The target was an NlpC/P60 domain-containing protein from Thalassospira: MTDTLHWAAEYIGLPYHPEGEGPDSFHCWALVRYVSEKQFSRPLPEIDVPKNALGQMQAIRDELAGSRWQKLQAPCEGACVVLRQGRRPGHIGMWVETATGGGVLHCIERLGVVFQPIDQLSVHGYRISGIYQFKG

The starting binder was an antibody Fv, numbered sequentially along each chain: VH: EVQLVESGGGLVQPGGSLRLSCAASGFTFSDYDSHWVRQAPGKGLEWVAEFETLWEETYYADSVKGRFTISADTSKNTAYLQMNSLRAEDTAVYYCARIFYGGGDSEDDIEEAYWGQGTLVTVSS VL: DIQMTQSPSSLSASVGDRVTITCRASQSIFDFLAWYQQKPGKAPKLLIYSASRLQSGVPSRFSGSRSGTDFTLTISSLQPEDFATYYCQQGNSAPLTFGQGTKVEIK

Every structure and outcome described here is a computed prediction, not a laboratory result.

## Variant 1: light-chain Asp31

Light-chain p.Asp31Gln, in CDR-L1, greatly weakened predicted binding relative to the starting design, which remained the running best. Asp31 had made no steady contact with the target, and the variant could not be placed with confidence, so contacts did not explain the loss. One possibility is that the negative charge helped at a distance, near target Arg88.

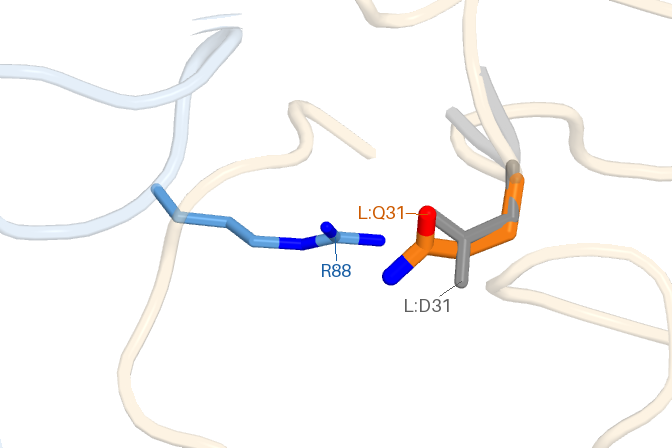
Light-chain p.Asp31Gln overlaid on the earlier pose near target Arg88, with the old side chain gray, the new one orange and the target blue. These views use one predicted model apiece and draw its polar contacts as dashes; the text follows the consensus of the predictions, so the two can differ.

## Variant 2: heavy-chain Asp109 and light-chain Phe30

With heavy-chain p.Asp109Ser/light-chain p.Phe30Tyr included, the binder was predicted to fall far short of the running best. Asp109, in CDR-H3, had only grazed target Ala53, whereas Phe30, in CDR-L1, had rested against target Val123, His124 and Gly125. No reliable pose emerged. Either the lost charge or the hydroxyl added to a packed ring could have been responsible.

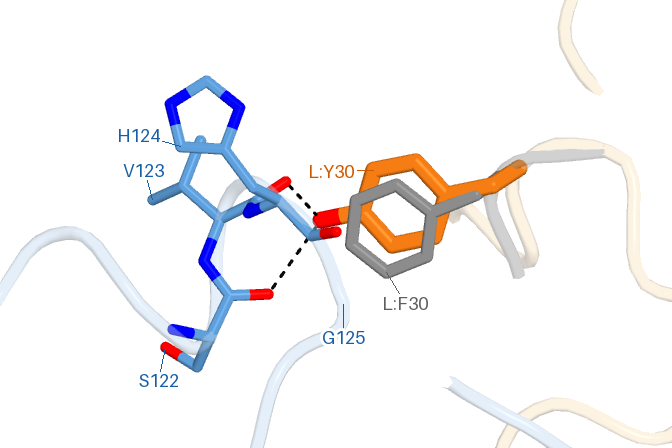
Light-chain p.Phe30Tyr with target Ser122, Val123, His124 and Gly125.

## Variant 3: light-chain Leu96

Taken on its own, light-chain p.Leu96Ile appeared to disfavor binding in the prediction. Leu96, in CDR-L3, had lain against target Arg87, and the variant's placement was uncertain. Isoleucine is similarly hydrophobic but branches nearer the backbone, which suggested that shape mattered here.

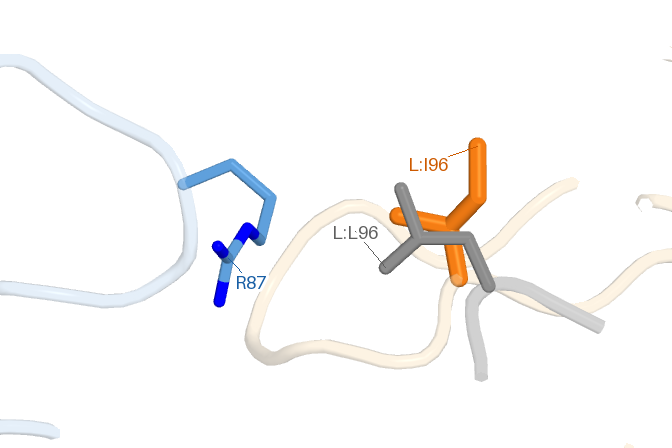
Light-chain p.Leu96Ile overlaid on the earlier pose beside target Arg87.

## Variant 4: heavy-chain Ser106

Heavy-chain p.Ser106Trp, when compared with the running best, produced much looser modelled binding. This CDR-H3 serine had formed a hydrogen bond with target Glu109. With tryptophan there was no dependable model of the complex, perhaps because the indole could not fit where a small polar group had been.

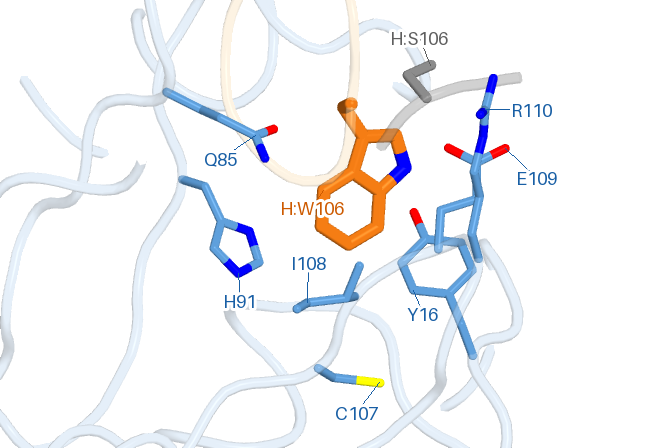
Heavy-chain p.Ser106Trp overlaid on the earlier pose among target residues including Gln85, Ile108, Glu109 and Arg110.

## Variant 5: heavy-chain Glu50 and Tyr101

In silico, the affinity of the heavy-chain p.Glu50Gln/p.Tyr101Val variant declined steeply relative to the running best. Both original residues had engaged target Arg87, Glu50 through a salt bridge from CDR-H2 and Tyr101 through packing from CDR-H3. A carboxylate and an aromatic ring suit arginine's charged, flat guanidinium group, and the variant removed both. Its pose was unresolved, and the effects of the mutations could not be separated.

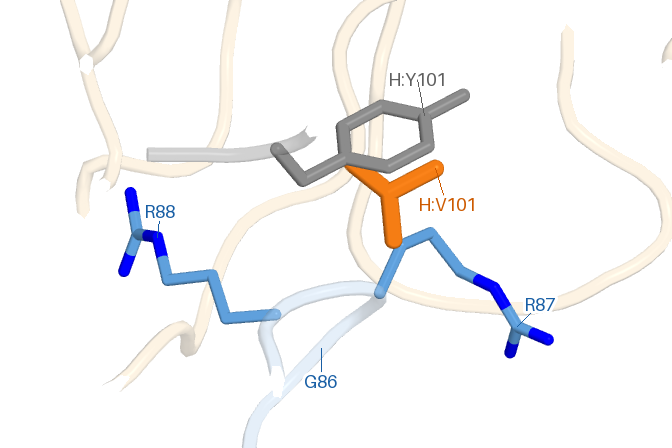
Heavy-chain p.Tyr101Val overlaid on the earlier pose with target Gly86, Arg87 and Arg88.

## Variant 6: heavy-chain Asp105

Heavy-chain p.Asp105Leu, in CDR-H3, sharply weakened predicted binding. Asp105 had leaned on target Gln85 and Ile108 and hydrogen-bonded to target Tyr126. Leucine branches similarly, but its side chain has neither charge nor hydrogen-bonding ability. Lost polarity was a plausible cause, although no trustworthy pose was available to confirm it.

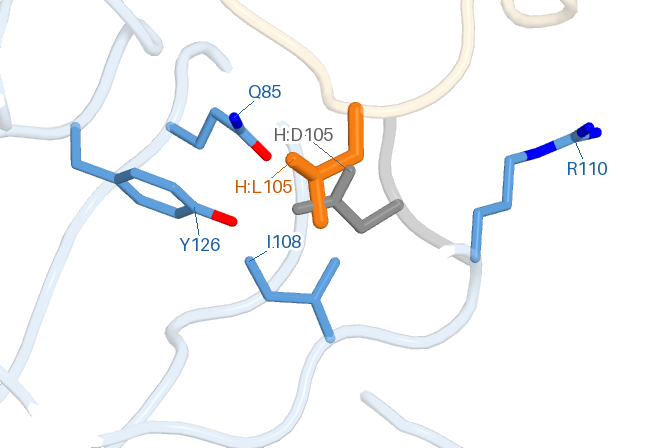
Heavy-chain p.Asp105Leu with target Gln85, Ile108, Arg110 and Tyr126.

## Variant 7: heavy-chain Leu54 and Ser106

As long as it carried heavy-chain p.Leu54Trp/p.Ser106Asp, the binder was expected to underperform the running best by a wide margin. Heavy-chain Leu54, in CDR-H2, had nestled against Met57, Gln58 and Arg61 of a target helix, its backbone hydrogen-bonded to Arg61. The variant found no convincing placement. Tryptophan may have crowded the helix, and Asp106 may have repelled target Glu109, the serine's former partner.

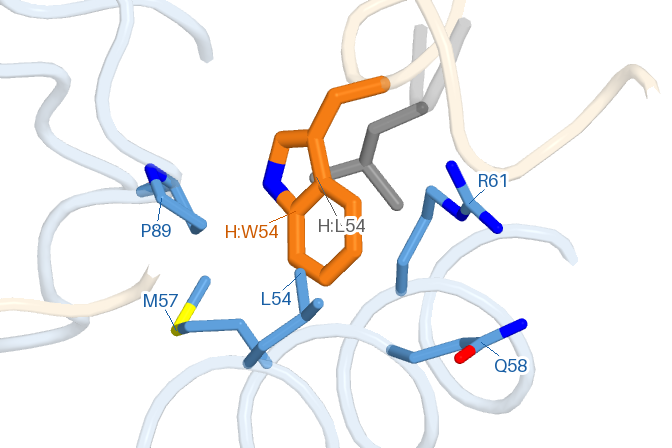
Heavy-chain p.Leu54Trp with target Leu54, Met57, Gln58, Arg61 and Pro89.

## Variant 8: light-chain Gly91

By itself, light-chain p.Gly91Glu strongly favored predicted binding, and this variant became the running best. The contacts did not account for the gain. Gly91, in CDR-L3, had shared a backbone-to-backbone hydrogen bond with target Arg87, whereas Glu91 only brushed target Gly86 and Arg87. Heavy-chain Asp105 also lost its contacts with target Ile108 and Tyr126. The added negative charge may have complemented the loop bearing target Arg87 and Arg88, even without a salt bridge.

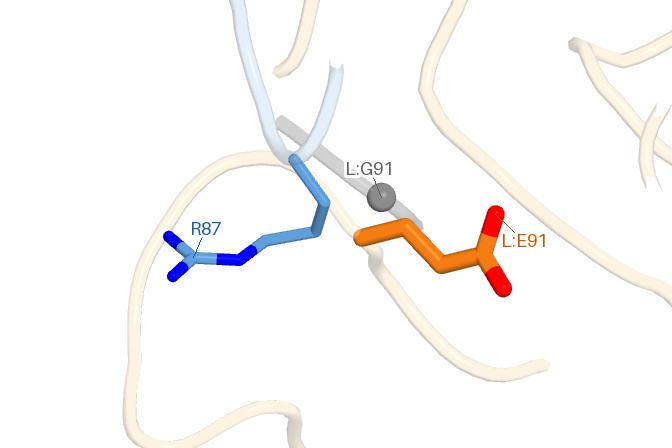
Light-chain p.Gly91Glu beside target Arg87.

## Variant 9: light-chain Phe30

Light-chain p.Phe30Leu, set against the new running best, gave looser computed binding. Leucine scarcely reached target Val123, His124 and Gly125, which the phenyl ring had covered. Elsewhere, heavy-chain Asp109 gained packing against target Arg88, while heavy-chain Asp105 lost the contact it had made with target Arg110 in the running best. The patch around target His124 seemed to prefer a broad, flat ring to a smaller branched group.

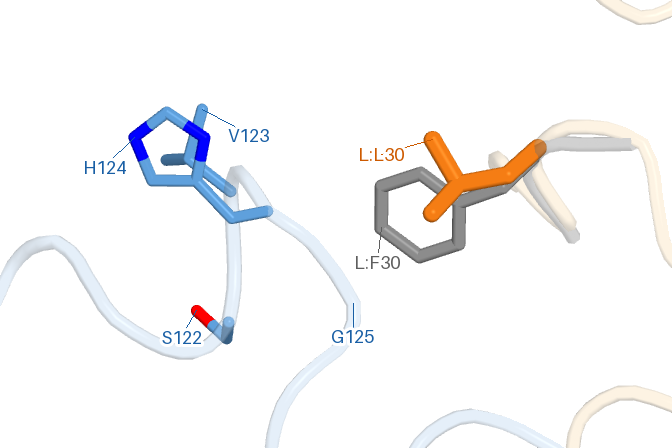
Light-chain p.Phe30Leu with target Ser122, Val123, His124 and Gly125.

## Variant 10: light-chain Leu96

The computed affinity of the light-chain p.Leu96Gly variant fell below that of the running best. Removing the side chain ended this position's packing against target Arg87, and heavy-chain Asp105 again parted from target Arg110. Heavy-chain Trp55 gained contact with target Met57 and a hydrogen bond to the backbone of target Pro89, apparently without making up the loss. Together with the isoleucine result, this implied that both the reach and the shape of leucine were useful.

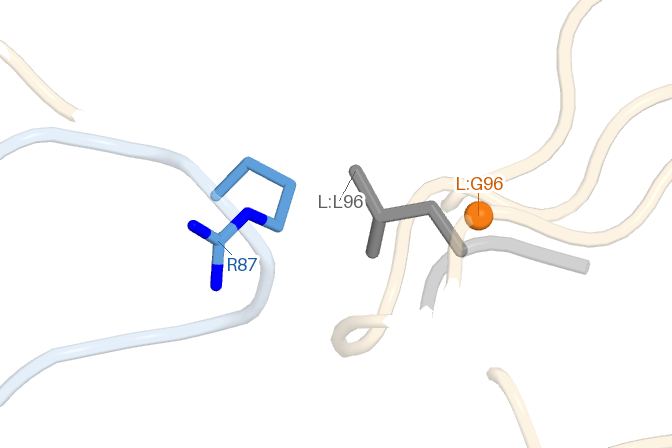
Light-chain p.Leu96Gly beside target Arg87.

## Variant 11: heavy-chain Leu54 and light-chain Phe30

Heavy-chain p.Leu54Glu/light-chain p.Phe30Tyr greatly weakened modelled binding. Glu54 kept the leucine's packing against target Met57 and Pro89 and its backbone hydrogen bond to target Arg61. It added a hydrogen bond to the backbone of target Gly90, but no longer packed against target Gln58 or Arg61.

Tyr30 stayed on target Gly125 but left Val123 and His124 for target Ser122, to whose backbone it hydrogen-bonded. The contact between heavy-chain Asp105 and target Arg110 also disappeared. New hydrogen bonds must repay the cost of shedding water, and these seemed a poor exchange for the lost packing, although neither mutation could be blamed alone.

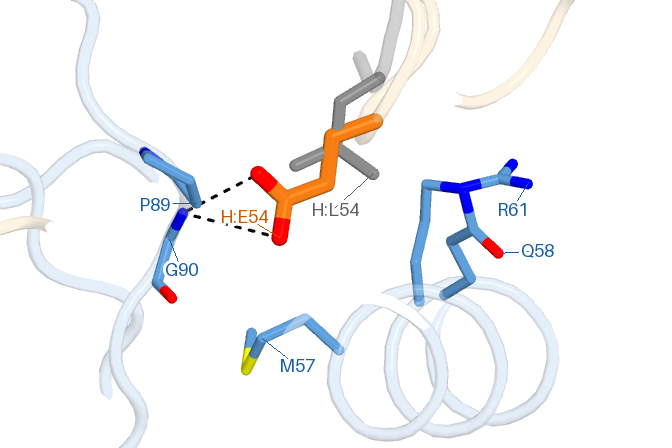
Heavy-chain p.Leu54Glu with target Met57, Gln58, Arg61, Pro89 and Gly90.

## Variant 12: heavy-chain Leu54 and Tyr101

With heavy-chain p.Leu54Ile/p.Tyr101Leu in place, the binder was predicted to trail far behind the running best. Ile54 retained the backbone hydrogen bond to target Arg61 and lay against target Leu54 and Gln58, giving up packing with Met57, Arg61 and Pro89. Leu101 met target Arg87 and Arg88 but offered them no aromatic face.

Elsewhere in the heavy chain, Trp55 gained a hydrogen bond to the backbone of target Pro89 and Tyr59 reached target Arg87. However, Asp105 left target Arg110, and Glu107 approached the like-charged target Glu109. A poorer fit on the helix, the missing ring and this repulsion could each have contributed.

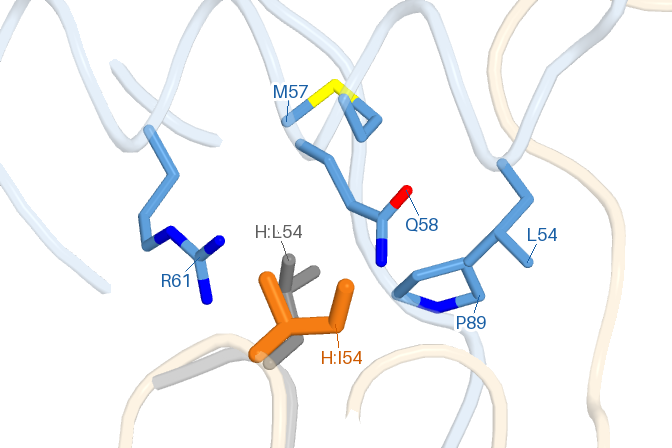
Heavy-chain p.Leu54Ile with target Leu54, Met57, Gln58, Arg61 and Pro89.

## Variant 13: light-chain Glu91

Taken alone, light-chain p.Glu91Asp appeared about neutral for predicted binding, and the running best kept glutamate. Both acids made only glancing contact with target Gly86 and Arg87. Tolerance of the shorter side chain was consistent with a general electrostatic benefit that did not depend on exact reach.

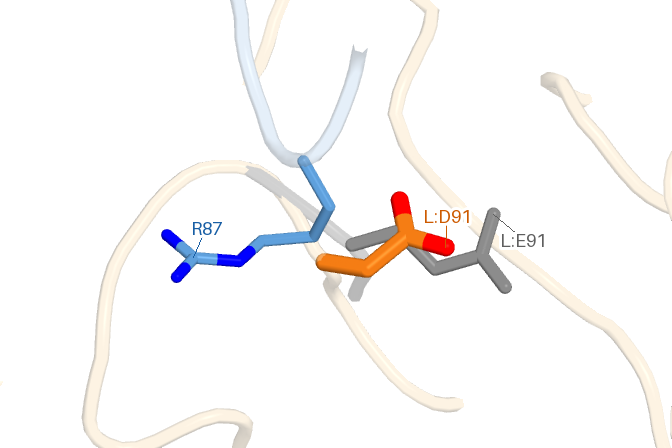
Light-chain p.Glu91Asp beside target Arg87.

## Variant 14: heavy-chain Phe100 and Ile110

Heavy-chain p.Phe100Arg/p.Ile110Thr, when compared with the running best, produced tighter predicted binding, and both CDR-H3 mutations were carried forward. Arg100 rested against target Leu54 as phenylalanine had, while neither isoleucine nor threonine at position 110 touched the target consistently. The new interaction was a hydrogen bond from heavy-chain Asp109 to the backbone of target Ala53. The pair may have helped the loop settle, but neither mutation was tested separately.

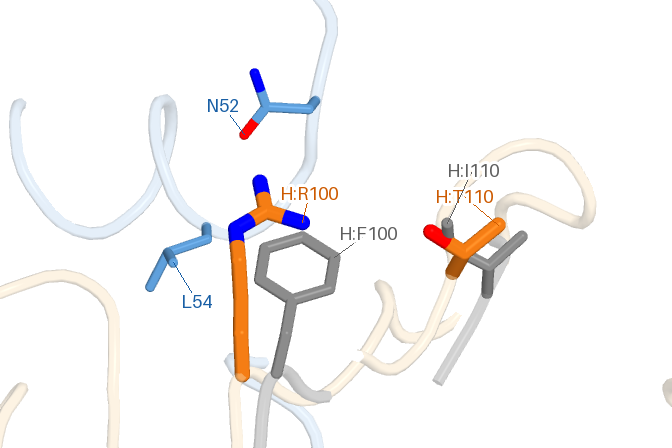
Heavy-chain p.Phe100Arg/p.Ile110Thr with target Asn52 and Leu54.

## Variant 15: heavy-chain Tyr101

In silico, the heavy-chain p.Tyr101Gln variant lost affinity relative to the running best, so tyrosine was kept. Gln101 still lay against target Arg87, and heavy-chain Glu57 even regained a salt bridge with target Arg84, so the contacts alone did not explain the decline. Tyrosine may have provided a cation–π interaction with Arg87. The losses with valine and leucine agreed with that reading, although each had come with another mutation.

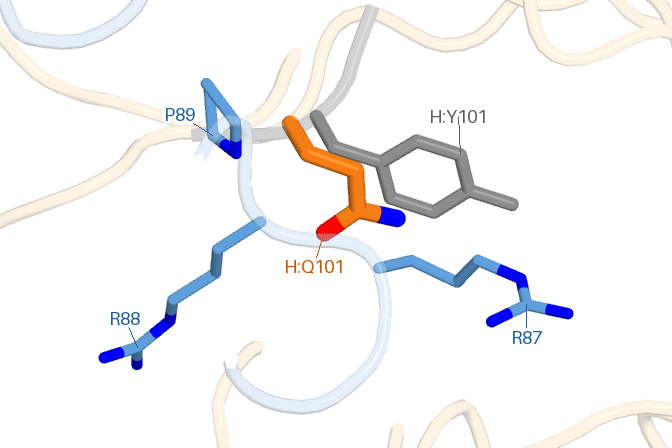
Heavy-chain p.Tyr101Gln with target Arg87, Arg88 and Pro89.

## The resulting design

The overall best was variant 14, which combined light-chain p.Gly91Glu with heavy-chain p.Phe100Arg/p.Ile110Thr. It was predicted to bind far better than the starting design, and its interface was modelled with confidence.

Its sequence was: VH: EVQLVESGGGLVQPGGSLRLSCAASGFTFSDYDSHWVRQAPGKGLEWVAEFETLWEETYYADSVKGRFTISADTSKNTAYLQMNSLRAEDTAVYYCARIRYGGGDSEDDTEEAYWGQGTLVTVSS VL: DIQMTQSPSSLSASVGDRVTITCRASQSIFDFLAWYQQKPGKAPKLLIYSASRLQSGVPSRFSGSRSGTDFTLTISSLQPEDFATYYCQQENSAPLTFGQGTKVEIK

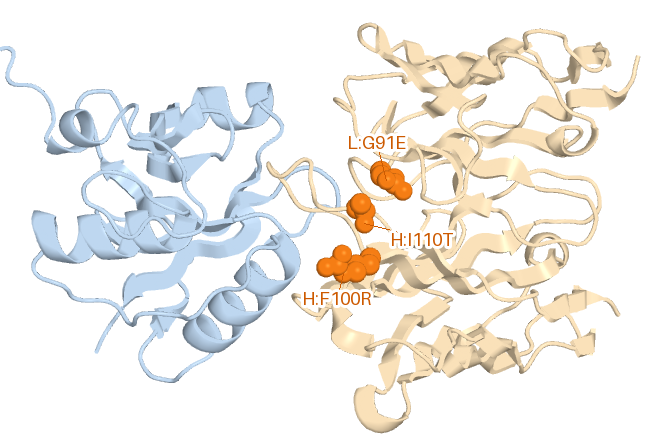
The whole final complex, with the target pale blue, the binder pale orange and the side chains that differ from the start as orange spheres.

## What the predictions favored

The predictions favored acidic and aromatic side chains around the target's arginines. Target Arg87 was held by a salt bridge from heavy-chain Glu50, packing from heavy-chain Tyr101 and light-chain Leu96 and, in the final model, a backbone hydrogen bond with light-chain Glu91, a position where either acid served. Target Arg84 paired with heavy-chain Glu52 and lay against heavy-chain Trp55, while target Arg88 met light-chain Phe32 and Ser50, although none of these last binder residues was varied.

Away from these arginines, fit appeared to matter most. Leucine was preferred at heavy-chain position 54 against the target helix, and phenylalanine at light-chain position 30 against target Val123 to Gly125. In heavy-chain CDR-H3, the predictions favored keeping Asp105 and a small polar Ser106, and introducing Arg100 and Thr110 together.

The changes to avoid were neutralizing the binder's acids, even light-chain Asp31 with no steady contact, replacing the rings at light-chain 30 or heavy-chain 101, adding bulk at heavy-chain 106, and reshaping the packed leucines. Even isoleucine was not a safe substitute for leucine, and new hydrogen bonds did not rescue predicted binding in variants that had given up established packing.